Student: The target is a peptidase from Caudoviricetes, possibly a single domain of it: MIGLLDMASAMEVTVGWEMFLPAGWMGAYSAMTHSISLLLGMDEVEERSVMAHELGHAHYRHGHSDRGVEWHADKWAAHHLIDKREFFLASKDRPSLEVLADRLNVTPHLASVYIRSFRAPGMFLDFQPVKLQLQAPTYKQVCALAA
The starting minibinder, with 83 residues, is: SEEAREHFARLHALIDALEARDPELLDRLMEIPTDPDDPEDVDRIIEAIRGLPPEKRRLAVEFFTAMFAGSPDVVERLERLLQ

Predicted structure:
């Protein structure tokens, strides 16, 4: 978290923790206020993963959410949380995705995003994707729904 | 699949060879961000390779070509560095 908070400061994005977010949300980025909201009570791995995802939105200044926007935020998060040298060491014996994610101290979802981002389907086809809900819609999406 | 295992094994063999022969080069290559969809990352890779002595460029191109095997446009740019 300290390195991610330094990154948030460099982006001039404000970070806050919320007791409540809409059901199913663990974090949100608002382009309107240039701010990140994180759900209180996440464990350390979840908190880092959600924070990095929202920083991905902040990096691109995403004002909406769709499948492509979420992929870019996830890809940004995975590449900032996973060190390439550590990945190749941790994957050398071809572990399951869950074991690999544990070794890398990230969620299985972000580990799978990291693998798929190489666009080398022959390289990592033996890993099965794990579907986790790590991201909530951006503030602009929420504001549009409320209007 | 068997193709994925062979490619993965080849990439790890390259990493092992680099670590044994030139660990400083491996460290430099591992530090470069490697998102093939980010043109700035690809440009950084190209410039980093151009900054290497000619005898080290082949190893760097082999490393990134293996890493980006699914991106033929990136592979083509990398292979031009050896011409």
């Amino acid at each position: 978290m300290i390195g991610l908070l330094d990154m948030a400061s460099a982006m001039e994005v404000t970070v806050g923790w919320e007791m409540f977010l809409p059901a199913g949300w663990m974090g949100a980025y608002s382009a309107m206020t240039h701010s990140i909201s994180l759900l209180l009570g996440m464990d350390e791995v979840e908190e880092r993963s959600v924070m990095a995802h929202e920083l991905g939105h902040a990096h691109y200044r995403h004002g909406h959410s769709d499948r492509g926007v979420e992929w870019h935020a996830d890809k940004w998060a995975a590449h900032h949380l996973i060190d390439k040298r550590e990945f190749f060491l941790a994957s050398k014996d071809r572990p399951s995705l869950e074991v690999l994610a544990d070794r890398l101290n990230v969620t299985p979802h972000l580990a799978s995003v990291y693998i798929r981002s190489f666009r080398a389907p022959g390289m990592f086809l033996d890993f099965q994707p794990v579907k986790l809900q790590l991201q909530a819609p951006t503030y602009k999406q929420v504001c549009a729904l409320a209007a | 699949s068997e193709e994925a295992r062979e490619h993965f094994a080849r990439l790890h063999a390259l990493i092992d060879a680099l670590e044994a022969r030139d660990p400083e080069l491996l460290d430099r290559l591992m530090e470069i961000p490697t998102d093939p969809d980010d043109p700035e990352d690809v440009d950084r890779i190209i410039e980093a390779i151009r900054g290497l002595p000619p005898e080290k460029r082949r190893l760097a191109v082999e490393f990134f070509t293996a890493m980006f095997a699914g991106s033929p446009d990136v592979v083509e740019r990398l292979e031009r560095l050896l011409q």
What is the site like?

Tutor: Target helices supply Lys75, His79, Lys84, Arg85, Phe88, Lys92 and Phe118, and loops add Arg94, Arg119, Met123 and Phe124, so positive charges mingle with hydrophobic groups. All structures here, and all verdicts on binding, are computed rather than measured. The starting binder, our first baseline, has no reliable pose.

Student: True or false: A4M weakens binding.

Tutor: False; predicted binding barely shifts. Met4, in the binder's first helix, only grazes target Ala120, Gly122 and Met123, apparently too little to matter. The baseline stays.

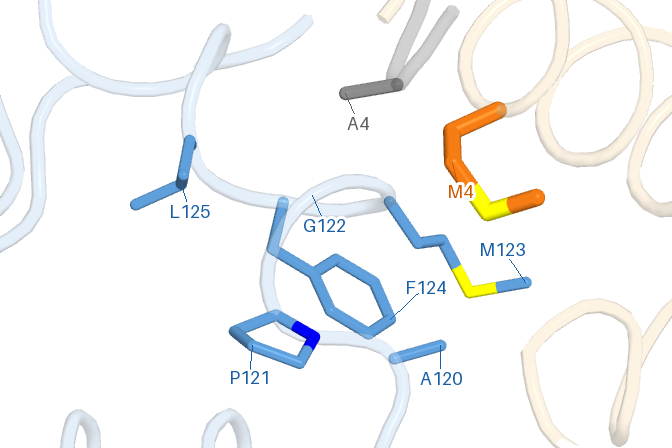
A4M beside target residues Ala120 to Leu125, with the old side chain gray, the new one orange and the target's residues blue. These views use one predicted model apiece and draw its polar contacts as dashes; some don't hold up in repeat predictions, and the text doesn't count them.

Student: What does D37W do to binding?

Tutor: It weakens predicted binding. A binder loop trades a negative charge for a bulky ring, but neither version docks convincingly, so contacts cannot say why.

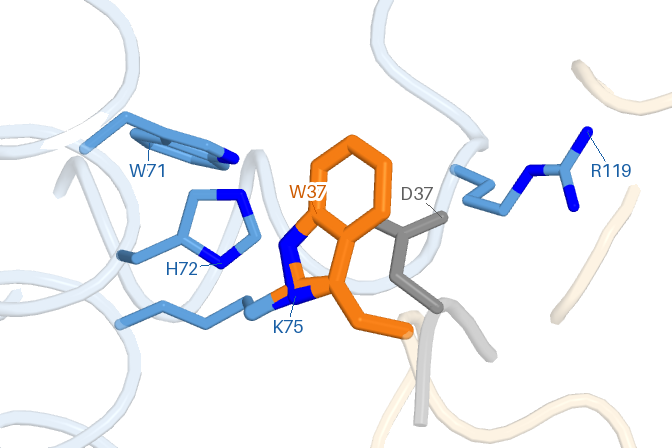
D37W with target Trp71, His72, Lys75 and Arg119.

Student: Does the E3L design bind more tightly than the baseline?

Tutor: No, predicted binding is essentially unchanged. This first-helix position becomes hydrophobic, yet the pose remains uncertain, and the replacement is not kept.

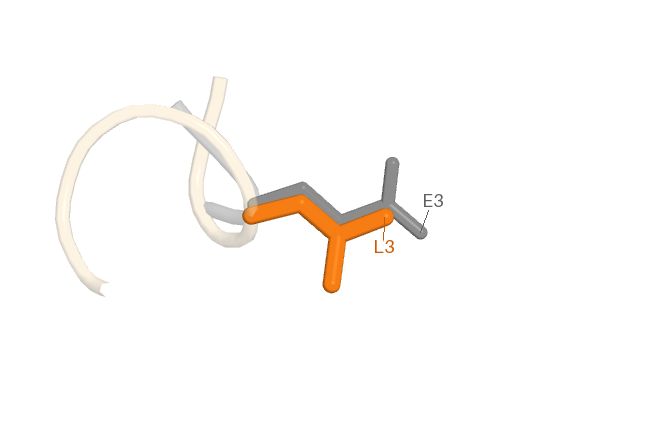
E3L, with no target residue near enough to draw.

Student: Is H7S+H12D expected to keep, gain or lose binding?

Tutor: Likely to lose it. Two first-helix histidines give way to a small polar residue and an acid. With no dependable pose before or after, neither can be singled out.

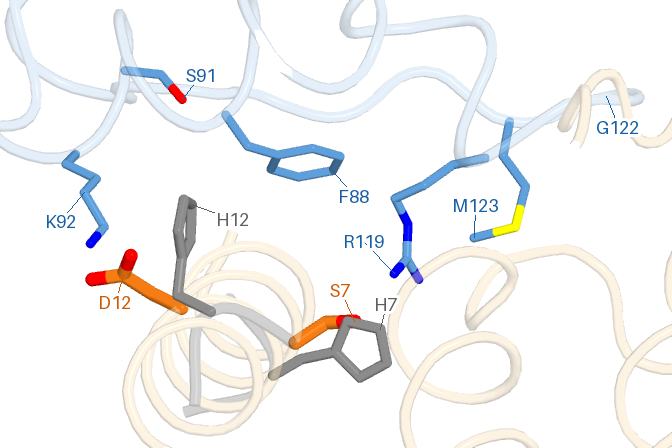
H7S+H12D with target Phe88, Ser91, Lys92, Arg119, Gly122 and Met123.

Student: True or false: M67K makes a weaker binder.

Tutor: True, in the prediction. Lysine puts a positive charge in the binder's fourth helix, which may suit this basic site poorly, though there is still no trustworthy pose to check.

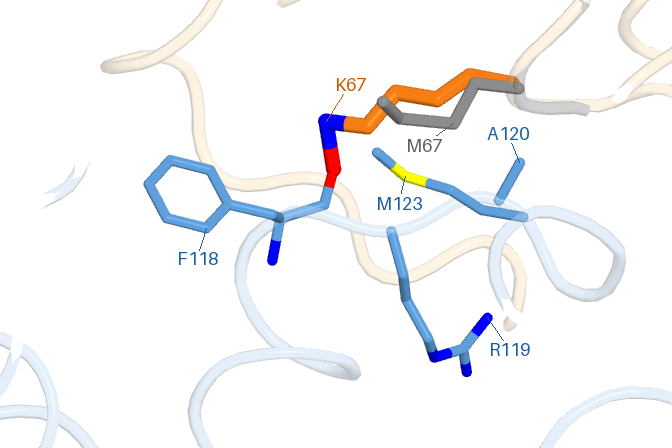
M67K, with the old binder laid onto the new pose, near target Phe118, Arg119, Ala120 and Met123.

Student: What does M30W do?

Tutor: It greatly strengthens predicted binding, and a clear pose emerges. Trp30, in the binder's second helix, rests against target Lys84, Arg85 and Phe88. Its broad ring can cover both an aromatic neighbour and the long stems of basic side chains, which plausibly anchors the binder. This becomes the baseline.

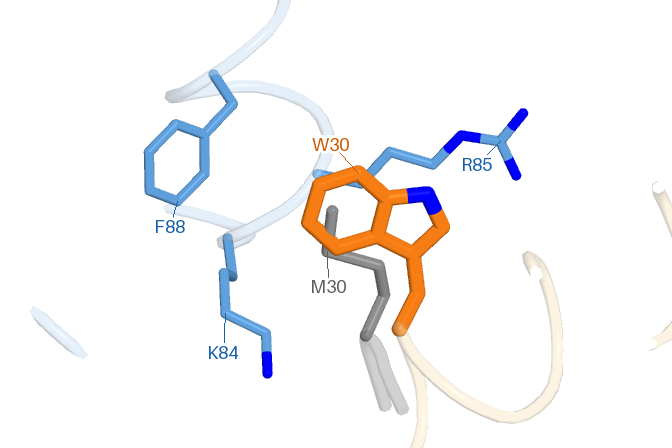
M30W with target Lys84, Arg85 and Phe88.

Student: Does F8A+M67L bind more tightly than that?

Tutor: No; predicted binding is weaker. In the binder's first helix, Phe8 lies against target Phe88, Ser91, Lys92, Arg94, Met123, Phe124 and Phe127, whereas alanine reaches only Met123. Binder Met67 meets target Lys84 and Phe88, while leucine merely brushes Phe118, Met123 and Phe124. Both give up packing, so either could be responsible.

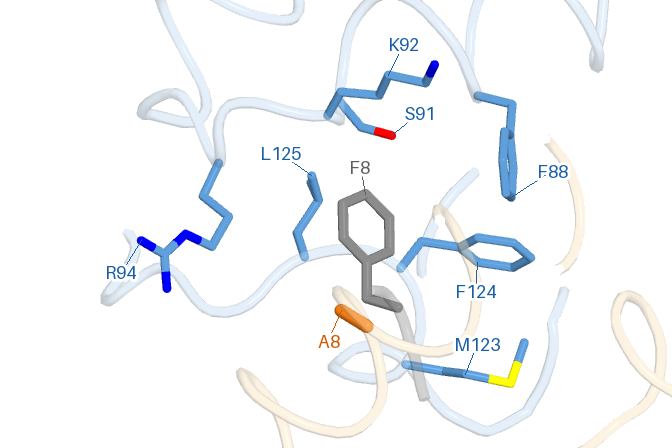
F8A with target Phe88, Ser91, Lys92, Arg94, Met123, Phe124 and Leu125.

Student: Should T34M keep, gain or lose binding?

Tutor: It is expected to lose binding. Binder Thr34, in a loop, hydrogen-bonds to target Lys84; methionine still touches that lysine but loses the bond. The salt bridge from binder Asp41 to target Arg119 also goes, while one forms from binder Asp35 to target Lys75, so the cost may not be purely local.

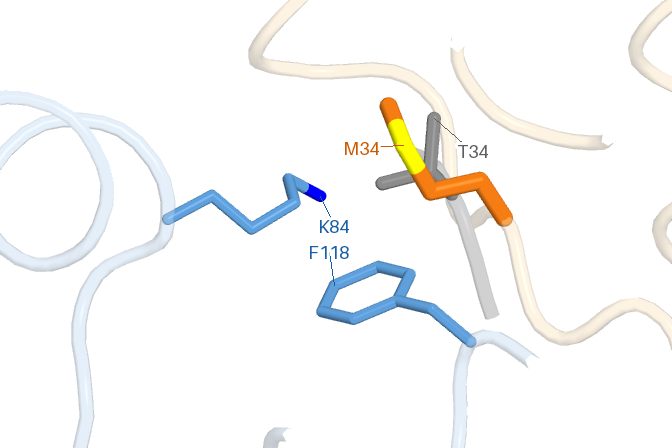
T34M with target Lys84 and Phe118.

Student: True or false: A9D weakens binding.

Tutor: False; computed binding stays about level. Binder Ala9, in the first helix, has no lasting contact, and aspartate adds a salt bridge to target Arg94. An exposed ion pair may barely repay the cost of displacing water. It is not carried forward.

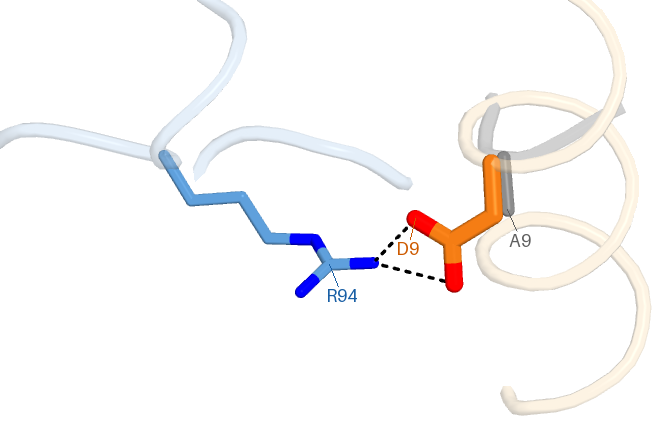
A9D with target Arg94.

Student: What does L11E do to binding?

Tutor: It sharply weakens predicted binding. Binder Leu11, also in the first helix, sits against target Phe88, and with glutamate the pose is no longer reliable. Burying a charge beside that ring is probably too costly, however basic the surroundings.

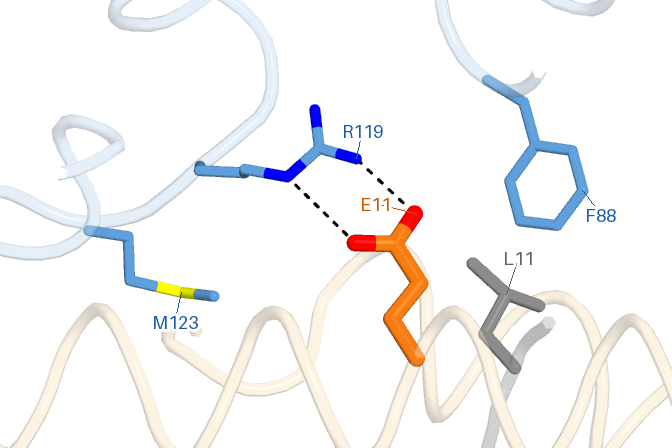
L11E with target Phe88, Arg119 and Met123.

Student: Does D27N+A66L bind more tightly than the baseline?

Tutor: Yes, far more tightly by prediction, and it becomes the baseline. In the binder's second helix, Asn27 gives up the aspartate's salt bridge to target Arg85. In the fourth, Leu66 only skims target Met123, as alanine does. Elsewhere, the backbone of binder Leu29 gains a hydrogen bond to target Lys84, and binder Asp35 engages target Lys75 and His79, while binder Asp41 and Phe68 leave target Arg119.

Student: Which replacement is responsible?

Tutor: Neither appears alone, so we cannot tell, and their own contacts do not explain the gain. The Asp35 salt bridge also forms in the T34M design, so it is no guarantee of improvement.

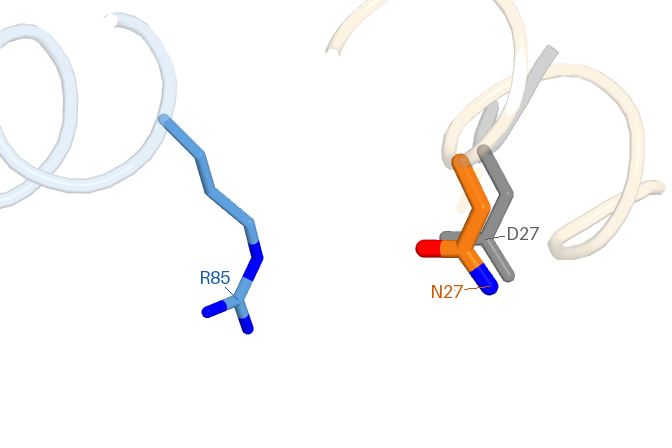
D27N with target Arg85.

Student: Is H7N expected to keep, gain or lose binding?

Tutor: Likely to gain it, and this is the new baseline. Binder His7, in the first helix, just brushes target Met123, and asparagine makes no persistent contact. Binder Pro36 now settles against target Ser117, so the benefit may be indirect.

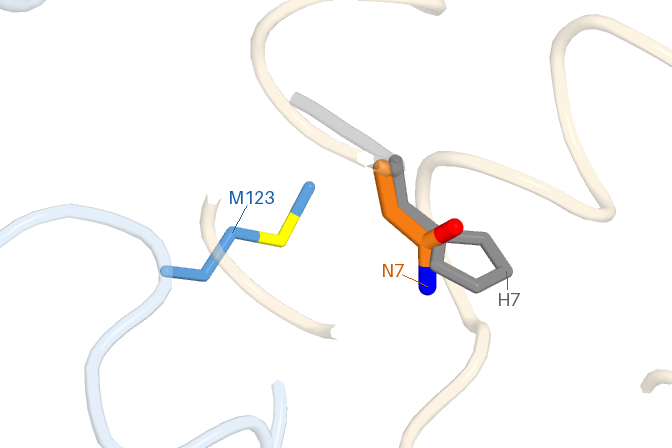
H7N with target Met123.

Student: True or false: D37P weakens binding.

Tutor: True, and the predicted loss is large. Asp37, in the binder's loop, forms salt bridges with target Lys75 and Arg119; proline only grazes target Ser117. The pose shifts, and binder Asp35 loses target Lys75 too. Proline's rigidity may contribute, but tryptophan also fares poorly here, which suggests the negative charge matters.

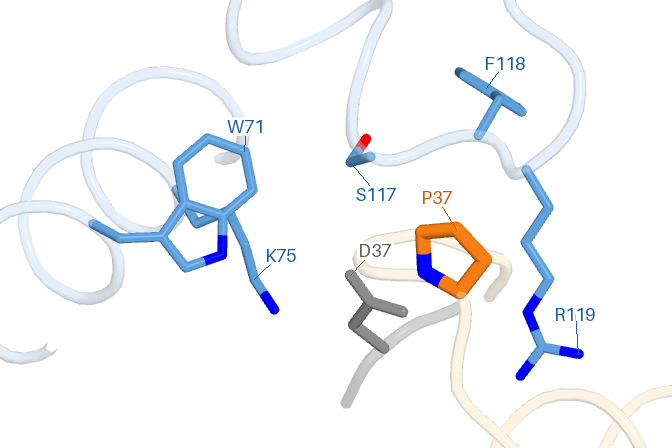
D37P with target Trp71, Lys75, Ser117, Phe118 and Arg119.

Student: What does F64Y do?

Tutor: Nothing notable; predicted binding holds steady. Binder Phe64, in the fourth helix, lightly touches target Lys84, and tyrosine adds a hydrogen bond to it. That lysine already has backbone partners on the binder, so another may add little. The baseline stands.

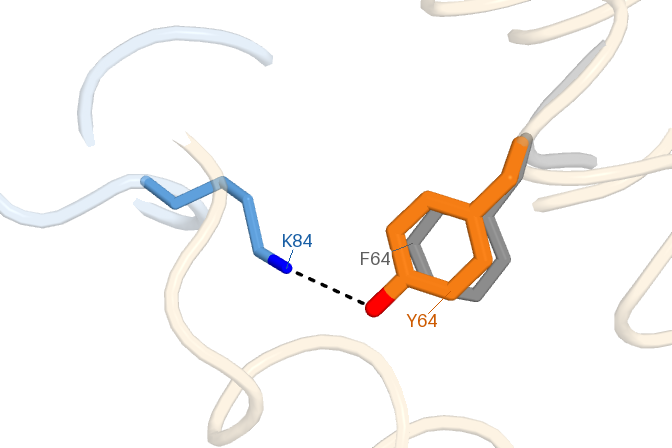
F64Y with target Lys84.

Student: Does S1V+S71W bind more tightly?

Tutor: No; it is predicted to bind more weakly. At the binder's tip, valine skims target Pro121 and Gly122 just as serine does. In a binder loop, Ser71 makes only slight contact, whereas tryptophan lies against target Phe118 and Arg119 and hydrogen-bonds to the Ser117 backbone. However, binder Pro36 loses target Ser117, and binder Asp37 loses its salt bridge to target Arg119. The ring may displace useful contacts, though the two replacements are not separated.

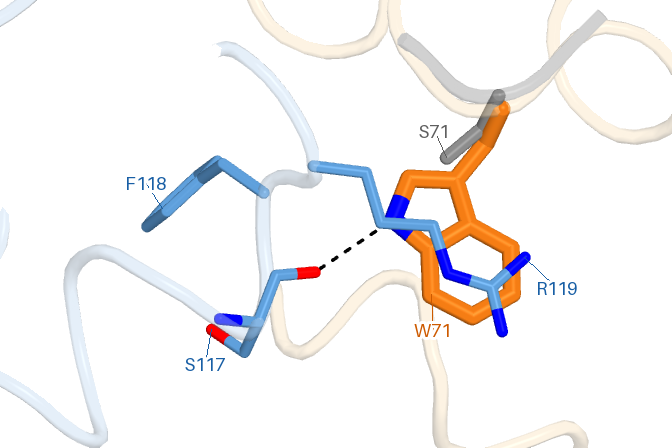
S71W with target Ser117, Phe118 and Arg119.

Student: Should F8W keep, gain or lose binding?

Tutor: It is expected to lose a great deal. Like binder Phe8, tryptophan contacts target Phe88, Ser91 and Arg94, and it adds a hydrogen bond to the Lys92 backbone, but it no longer packs against Met123 or Phe124. Binder His12 also loses its hydrogen bond to the backbone of target Phe88. The pocket seems to fit phenylalanine better than a larger ring.

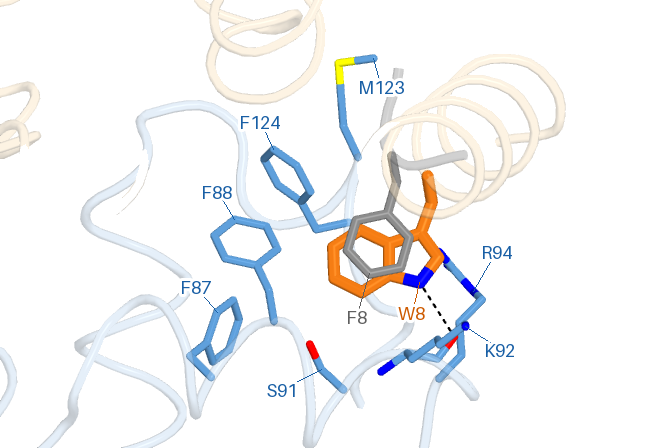
F8W with target Phe87, Phe88, Ser91, Lys92, Arg94, Met123 and Phe124.

Student: Which design is best overall?

Tutor: The one carrying H7N+D27N+M30W+A66L, predicted to bind far better than the start, with a confidently modelled interface: SEEARENFARLHALIDALEARDPELLNRLWEIPTDPDDPEDVDRIIEAIRGLPPEKRRLAVEFFTLMFAGSPDVVERLERLLQ

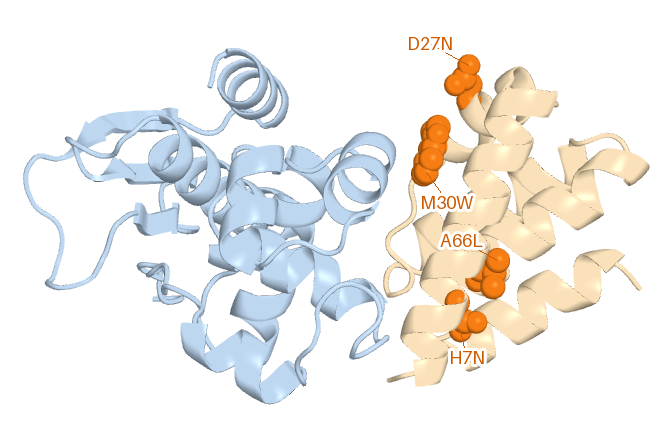
The whole final complex, with the target pale blue, the binder pale orange and the side chains that differ from the start as orange spheres.

Student: So what does this target want from a binder?

Tutor: The predictions favor hydrophobic cover around target Phe88: tryptophan at binder position 30, phenylalanine at 8, leucine at 11 and probably methionine at 67. Around that core, they favor acids facing the target's basic residues, above all binder Asp37 between target Lys75 and Arg119. In the final model, binder Asp35 and Asp16 also pair with target Lys75 and Lys92, and target Lys84 is held by the backbone of binder Leu29 and Ile32, with Thr34 alongside. Asparagine is preferred to histidine at binder position 7, and Asn27 with Leu66 is supported only as a pair.

They disfavor a charge at binder position 11 or lysine at 67, a larger ring at 8, methionine at 34, and proline or tryptophan in place of Asp37. An extra salt bridge or hydrogen bond need not improve predicted binding, particularly when it comes at the expense of existing contacts.